Biochemist: The residue that stands out at this site is an arginine, held by two acidic side chains of the starting antibody Fv. It belongs to our target, the dihydroxyacetone kinase subunit DhaL from a Sebaldella species.

Target sequence: MNEINETFLELLEKISDAIIENESMLTELDRKIGDSDHGINMKRGFEAVKKEIDTYKDIPISDILTKCAMTLITNVGGASGPLYGTAFMKAGMELKGKSNEEVLQNEVLYEAFSAAVKGVKDRGKAEIGDKTMIDVLEPVMEEFGKFQNCKDKRQIMEHLEEVGREKLEYTKMIAAKKGRASYLGERSIGTEDPGACSSYIILKTIKDNLK

Starting Fv: VH: EVKLEESGGGLVQPGGSMKLSCAASGFDIEEHEIDWVRQSPEKGLEWVAEINIFEDNAAIHYAESVKGRFTVSRDDSKSSVYLQMNSLRAEDTGIYYCSGEEQDYWGQGTLVTVSA VL: QVVLTQSPGIMSASPGEKVTITCSASSSVHSVYWFQQKPGTSPKLWIYSTSHWLSGVPARFRGSGSGTSYSLTISRMEAEDAATYYCQQKLGHIATFGGGTKLEIK

Modelled complex:
Amino acid sequence: MNEINETFLELLEKISDAIIENESMLTELDRKIGDSDHGINMKRGFEAVKKEIDTYKDIPISDILTKCAMTLITNVGGASGPLYGTAFMKAGMELKGKSNEEVLQNEVLYEAFSAAVKGVKDRGKAEIGDKTMIDVLEPVMEEFGKFQNCKDKRQIMEHLEEVGREKLEYTKMIAAKKGRASYLGERSIGTEDPGACSSYIILKTIKDNLK
Amino acid sequence: EVKLEESGGGLVQPGGSMKLSCAASGFDIEEHEIDWVRQSPEKGLEWVAEINIFEDNAAIHYAESVKGRFTVSRDDSKSSVYLQMNSLRAEDTGIYYCSGEEQDYWGQGTLVTVSA
Amino acid sequence: QVVLTQSPGIMSASPGEKVTITCSASSSVHSVYWFQQKPGTSPKLWIYSTSHWLSGVPARFRGSGSGTSYSLTISRMEAEDAATYYCQQKLGHIATFGGGTKLEIK
């Protein structure tokens, strides 16, 4: 077992647990402006990922990501399934053919993250300010791009987590222009976007479990 | 403008087969959830199947009443989704709709009649 | 699989009357959706996620409920409200509809 793969699978399990543990809070956010099912759907998807983690032990990180993508789109449901499925698939495709050592390089991680963000933007047709997960993911990606020469991954992740938290809070102040919540118009103001919140939880979990 | 249009319905005998089409315009089917829903006087609305198209892949789910008999497929070049119905039964009679984008868009429906 | 039971199956109301349509689930669900359908037309999403109305839905419509008990209320019936109303729930990728309530104008 490659140590890099083992560490990645441990992180994937921690991400899954964090999403599952936050089911009620995510669903409550979604009840206010959406379909009242975001947390429930995300929990179902990541429970399915957890059940498959042991099957990932001897495959490349790129394949782990693409298998997660299929598991999420099959099990999550709602708009979040295709969006998170796209994010994991695009990241995995960008890592195809990369060695484990290459995957640890900031440039390689940035390109994979950028591919994920572009994929989600294309699928959801969202831009900054639309009150979606893009309002967290894109600013975080752009900040990561500024740290390509920094070797201290903990320092990087602490900064990215702060940016993600600030951008999540800002989604509370804007009206939804995409998805189900857009039917509310200005009545969607006052609640954090559920998809932005689940994206932030993933980011925070990575920061909290960095080795 | 988003439009969905069903076609391919008609009369078929029990045990027979039929293929319905759902043509989409105004959005890309590979970026949206598409559902098949049928309607009969006896049962009202009944969800039949869902397809989420995702690059070269799709996640497909079926109602228990049609599992094993119905198959959903797609053709991205024609922006179309298909419902292949096999081993048809009288209770499959109804108007078949496709719907998309969180069920905000519905086609006009196509009538399927399964009768001896 | 969740079964949704709508009540009543058919009802009539005079203009100005309050109308309440119920949707009972065989087990707890997180929300329901309401669709309106007029003869010869496709269903339209009317209320999503229990209580959120779509743009263009008159303010006299209100959805409410939780757990196994949900309702659609029209505060003052109007002739244009005569239609069949369906509730729906969706659990992951699996959806079920209620049997419908036909609402007629007196």

Structural biologist: That is R180, paired with H:E102 and H:D104. H: and L: mark the antibody's heavy and light chains, each numbered sequentially, and target residues have no prefix. Every structure and effect here is computed, with no experiment to confirm it.

Biochemist: Round one pairs H:N52V with H:I53V in CDR-H2. H:N52 rests against I73, and H:I53 makes a backbone hydrogen bond to R123. Is the variant predicted to outperform the start?

Structural biologist: Yes, so it becomes the running best. H:V52 packs on P82, H:V53 retains the R123 bond, and H:E102 gains one to the A79 backbone. Valine plausibly suits this nonpolar surface better than asparagine, but neither edit can take the credit alone.

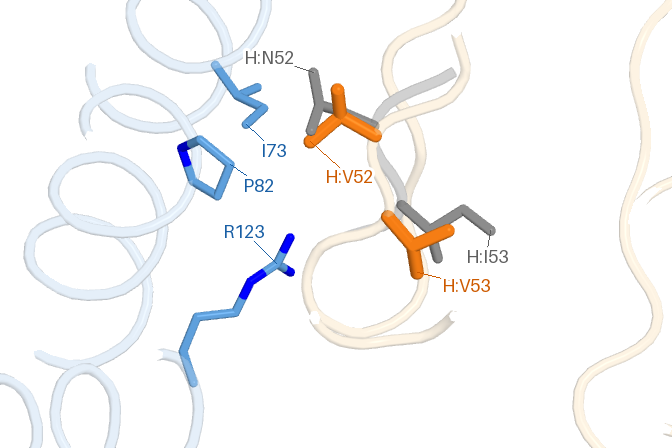
H:N52V and H:I53V near I73, P82 and R123, with old side chains gray, new ones orange and target residues blue. Here and below, any dashes link polar atoms that lie close in one sampled model; the description keeps to bonds found in a majority of the models.

Biochemist: In CDR-L2, L:H52 bonds to the R31 and K32 backbones and leans on L184. Would you keep L:H52K or drop it?

Structural biologist: Either way; predicted binding doesn't shift, so the running best stands. Lysine preserves the R31 bond and lies against I33 and L184, apparently doing much the same job.

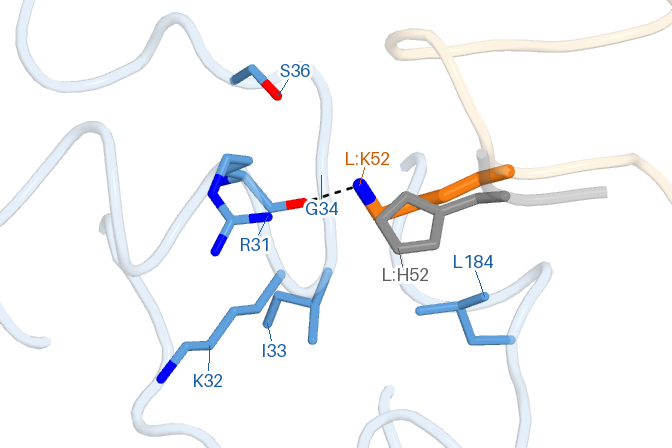
L:H52K beside R31, K32, I33 and L184.

Biochemist: Take that same histidine to alanine. Is L:H52A a gain, a loss or neutral?

Structural biologist: A predicted loss. Alanine forms neither backbone bond and only grazes L184. The position seems to need reach and a hydrogen-bond donor, which histidine and lysine both offer.

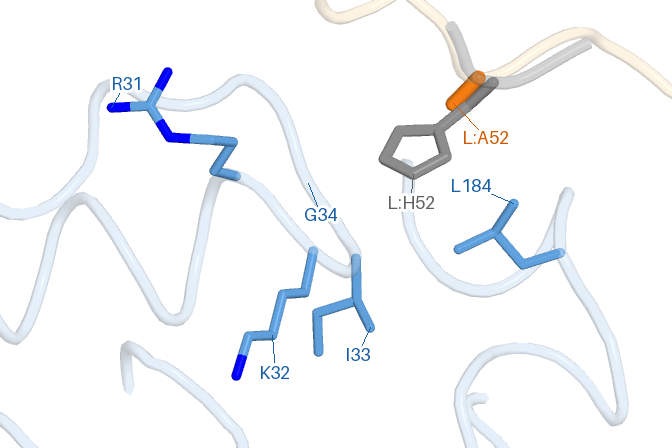
L:H52A with R31, K32 and L184.

Biochemist: L:G92, in CDR-L3, brushes N41, R44, G77 and G78. Is L:G92Y good or bad for binding?

Structural biologist: Bad, in the model. Tyrosine packs against I40 and R44, but L:H93 loses a bond to the I73 backbone, and H:E102 its bond to A79. The added bulk may unsettle the neighboring loops.

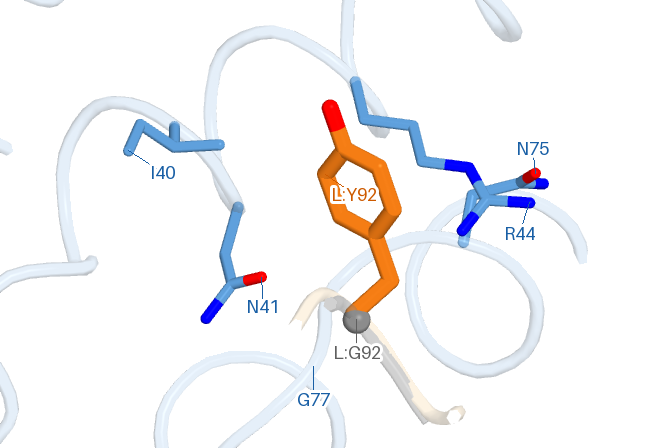
L:G92Y near I40, N41, R44 and G77.

Biochemist: L:W53, in CDR-L2, lies against R187. What's the verdict on L:W53L?

Structural biologist: No real change in predicted binding, and we don't adopt it. Leucine hardly reaches R187, so the tryptophan contact probably contributes little.

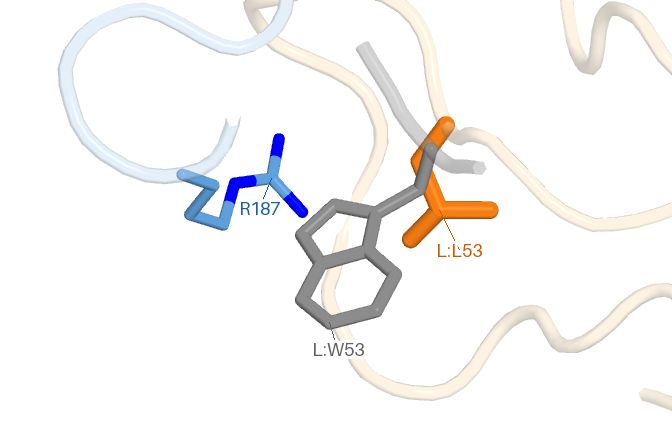
L:W53L next to R187.

Biochemist: Now H:V52L with L:S31P. The valine sits on P82, and the CDR-L1 serine bonds to the D35 backbone. Is this a stronger binder than the running best?

Structural biologist: No, it is predicted to be far weaker. Leucine touches I73 and P82, while proline meets D35 and S36 without the hydrogen bond. H:A59 also comes off I73. Crowding by leucine or proline's rigidity and missing donor could be responsible; the pair doesn't tell us which.

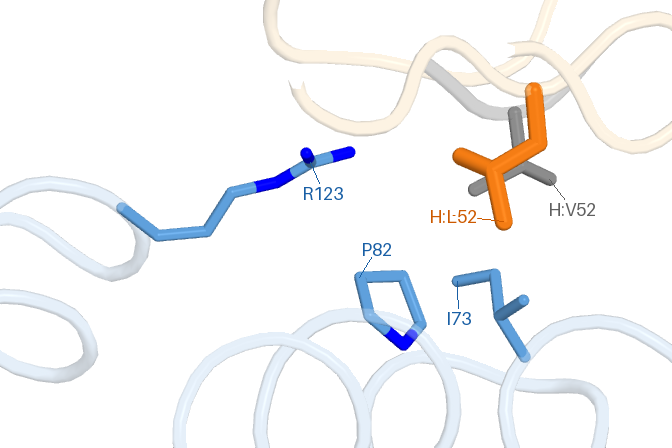
H:V52L with I73, P82 and R123.

Biochemist: H:F54, in CDR-H2, covers M70, I73, G85 and M89. Does H:F54V outperform the running best?

Structural biologist: Yes, by prediction, and we carry it forward. Valine settles against I73, P82 and T86. A compact, branched side chain seems to fit between these helices better than a ring.

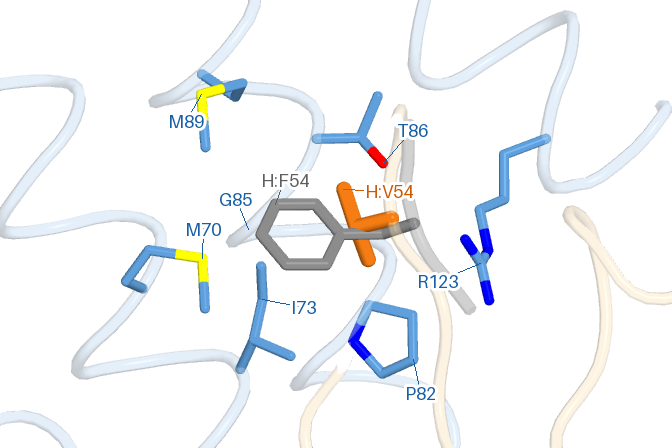
H:F54V among M70, I73, P82, G85, T86 and M89.

Biochemist: In the same loop, H:N57 touches M70. Keep or drop H:N57F?

Structural biologist: Keep it; computed binding improves, making this the running best. Phenylalanine spans M70 and I73, and H:E55 now packs against M89 and M93. The ring probably covers this greasy patch better than a polar amide does.

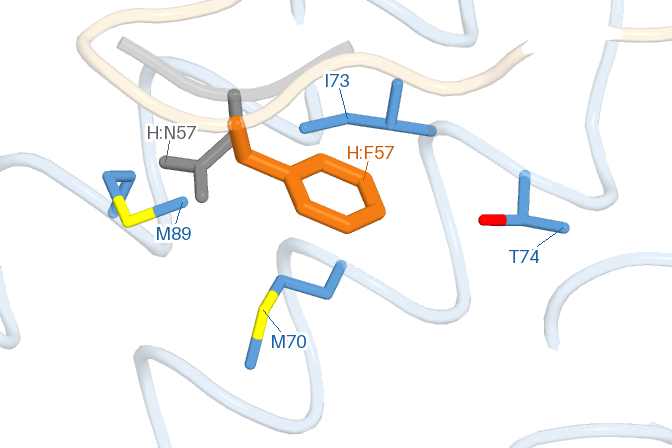
H:N57F near M70, I73 and M89.

Biochemist: Next are L:S49P and L:G92R. The CDR-L2 serine bonds to S36 and the G34 backbone and contacts D35; the glycine skims N41, R44 and V76 through G78. Gain, loss or neutral?

Structural biologist: The model says loss. Proline holds no lasting contact, and L:H52 lets go of R31 and L184. Arginine lies against R44, a like charge, and L:H93 trades its I73 backbone bond for one to N75. Either edit could be costly.

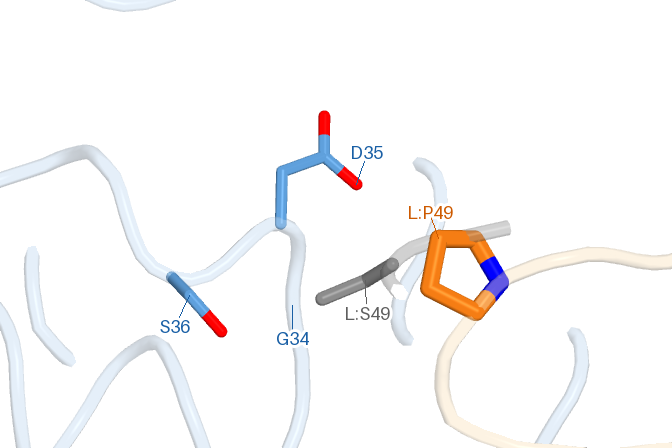
L:S49P beside G34, D35 and S36.

Biochemist: What about H:H32Y with L:H52K? The CDR-H1 histidine just grazes R123, while L:H52 holds the R31 backbone and L184. Good or bad?

Structural biologist: Neither, as predicted, so neither edit stays. Tyrosine remains at the fringe of R123. Lysine maintains both contacts and adds packing on K32 and I33.

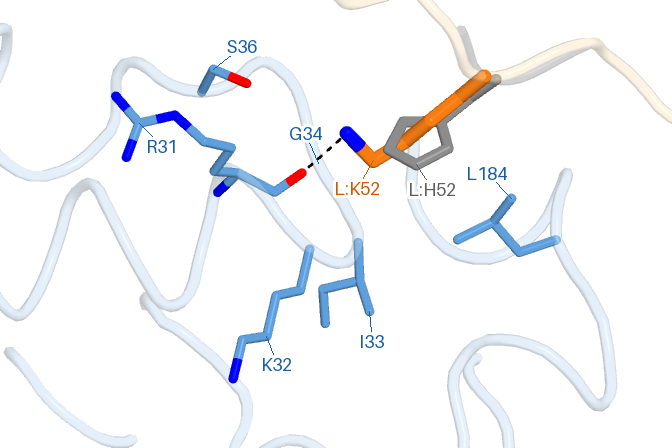
L:H52K alongside R31, K32, I33 and L184.

Biochemist: And the verdict on L:H52K alone in this running best, replacing the same histidine at R31 and L184?

Structural biologist: Indifferent: expected binding is about the same. Lysine again reaches K32 and I33, but retaining the R31 bond and L184 contact may be what counts.

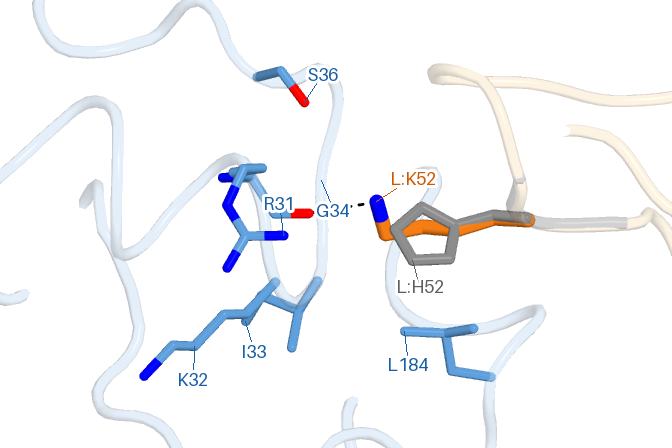
L:H52K against R31, K32, I33 and L184.

Biochemist: Combine that edit with H:E31L. In CDR-H1, H:E31 has a salt bridge to K125 and a backbone bond to R123. Stronger than the running best?

Structural biologist: No, equivalent in the model, and not retained. Leucine makes no stable contact, H:H32 moves against R123, and lysine behaves as before. Since L:H52K alone is neutral, the salt bridge looks dispensable.

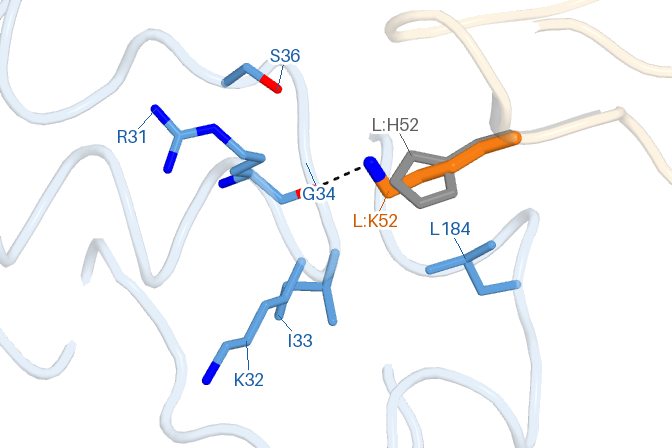
L:H52K with R31, K32, I33 and L184.

Biochemist: L:L91, in CDR-L3, scarcely meets R44. Does L:L91Y outperform the running best?

Structural biologist: No, they are predicted to perform alike, so leucine stays. Tyrosine does pack on R44, but that contact apparently adds little.

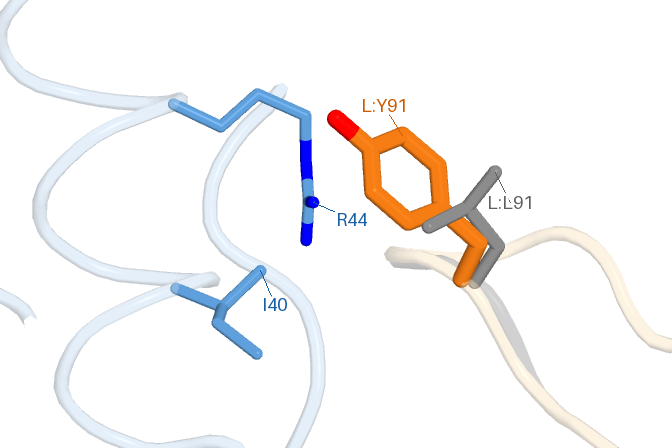
L:L91Y near I40 and R44.

Biochemist: H:E30, in CDR-H1, has only a faint contact with R123. Keep or drop H:E30K?

Structural biologist: Modelled binding doesn't shift, so we leave it out. The new residue makes a backbone bond to R123, and side-chain charge seems unimportant here.

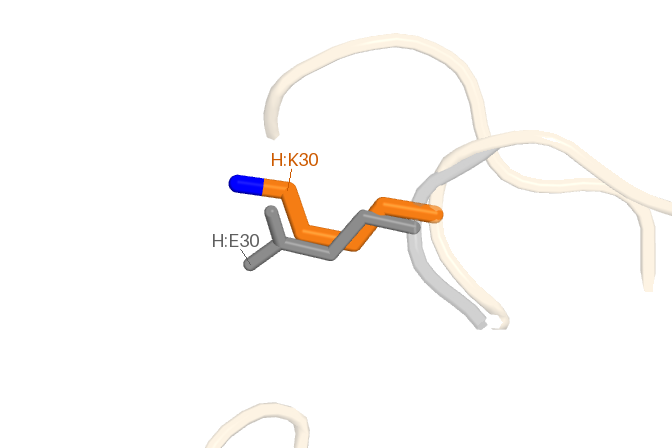
H:E30K, with no target residue near enough to draw.

Biochemist: How would you label H:H32Y by itself, given that histidine's glancing contact with R123?

Structural biologist: Predicted neutral, leaving the running best unchanged. Tyrosine also only skims R123, so probably neither ring matters much.

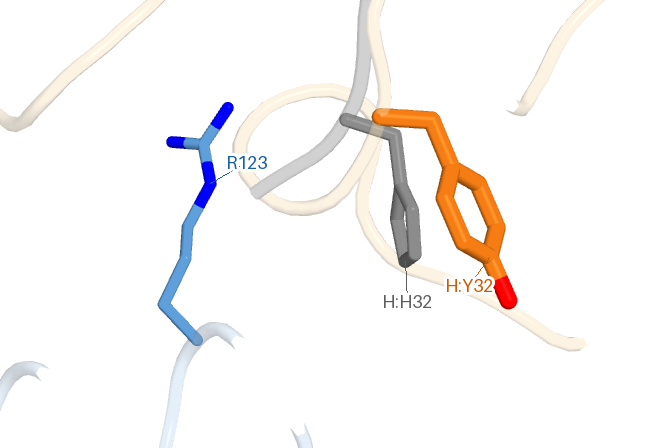
H:H32Y near R123.

Biochemist: Pair L:H52K, at R31 and L184, with L:L91Y, at the edge of R44. Good or bad?

Structural biologist: Neither, by the computation. Both make the contacts they make separately, while L:Y48 and L:H93 lose bonds to the I33 and G77 backbones. Those losses may offset the extra packing.

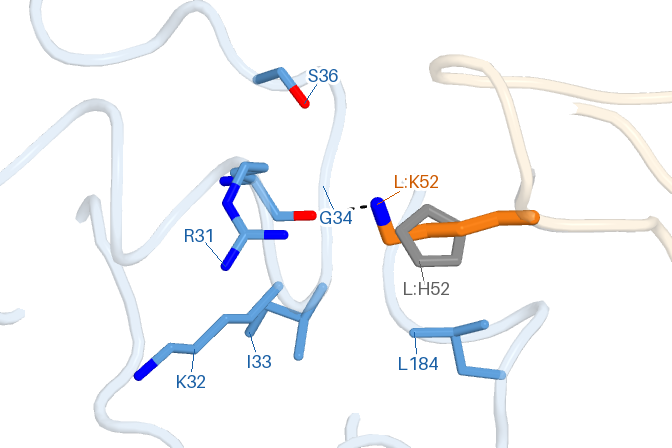
L:H52K close to R31, K32, I33 and L184.

Biochemist: Which design is best overall?

Structural biologist: The one carrying H:N52V, H:I53V, H:F54V and H:N57F. It is predicted to bind far better than the start, with a confidently modelled interface.

Final Fv: VH: EVKLEESGGGLVQPGGSMKLSCAASGFDIEEHEIDWVRQSPEKGLEWVAEIVVVEDFAAIHYAESVKGRFTVSRDDSKSSVYLQMNSLRAEDTGIYYCSGEEQDYWGQGTLVTVSA VL: QVVLTQSPGIMSASPGEKVTITCSASSSVHSVYWFQQKPGTSPKLWIYSTSHWLSGVPARFRGSGSGTSYSLTISRMEAEDAATYYCQQKLGHIATFGGGTKLEIK

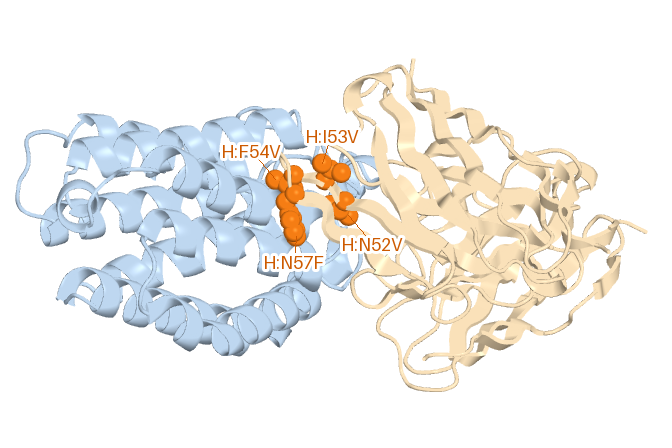
The final complex, with the target pale blue, the binder pale orange and side chains differing from the start as orange spheres.

Biochemist: So what does this target want from a binder?

Structural biologist: The predictions favor a well-fitted nonpolar CDR-H2: valines at H:52 and H:54 against I73 and P82, and an aromatic H:57 over M70 and I73. They also favor a long hydrogen-bond donor at L:52 for the R31 backbone, and glycine at L:92.

The modelled interface further rests on acidic H:E102 and H:D104 at R180, H:E55 at K90, and hydrogen bonds from L:Y33, L:Y48, L:S49, H:H61 and L:H93, though no round isolates those residues. Edits at H:30 through H:32, L:53 and L:91 make little predicted difference.

Avoid alanine at L:52 and bulk at L:92. Be wary of leucine at H:52 and proline at L:31 or L:49, although each appears only in a pair predicted to weaken binding.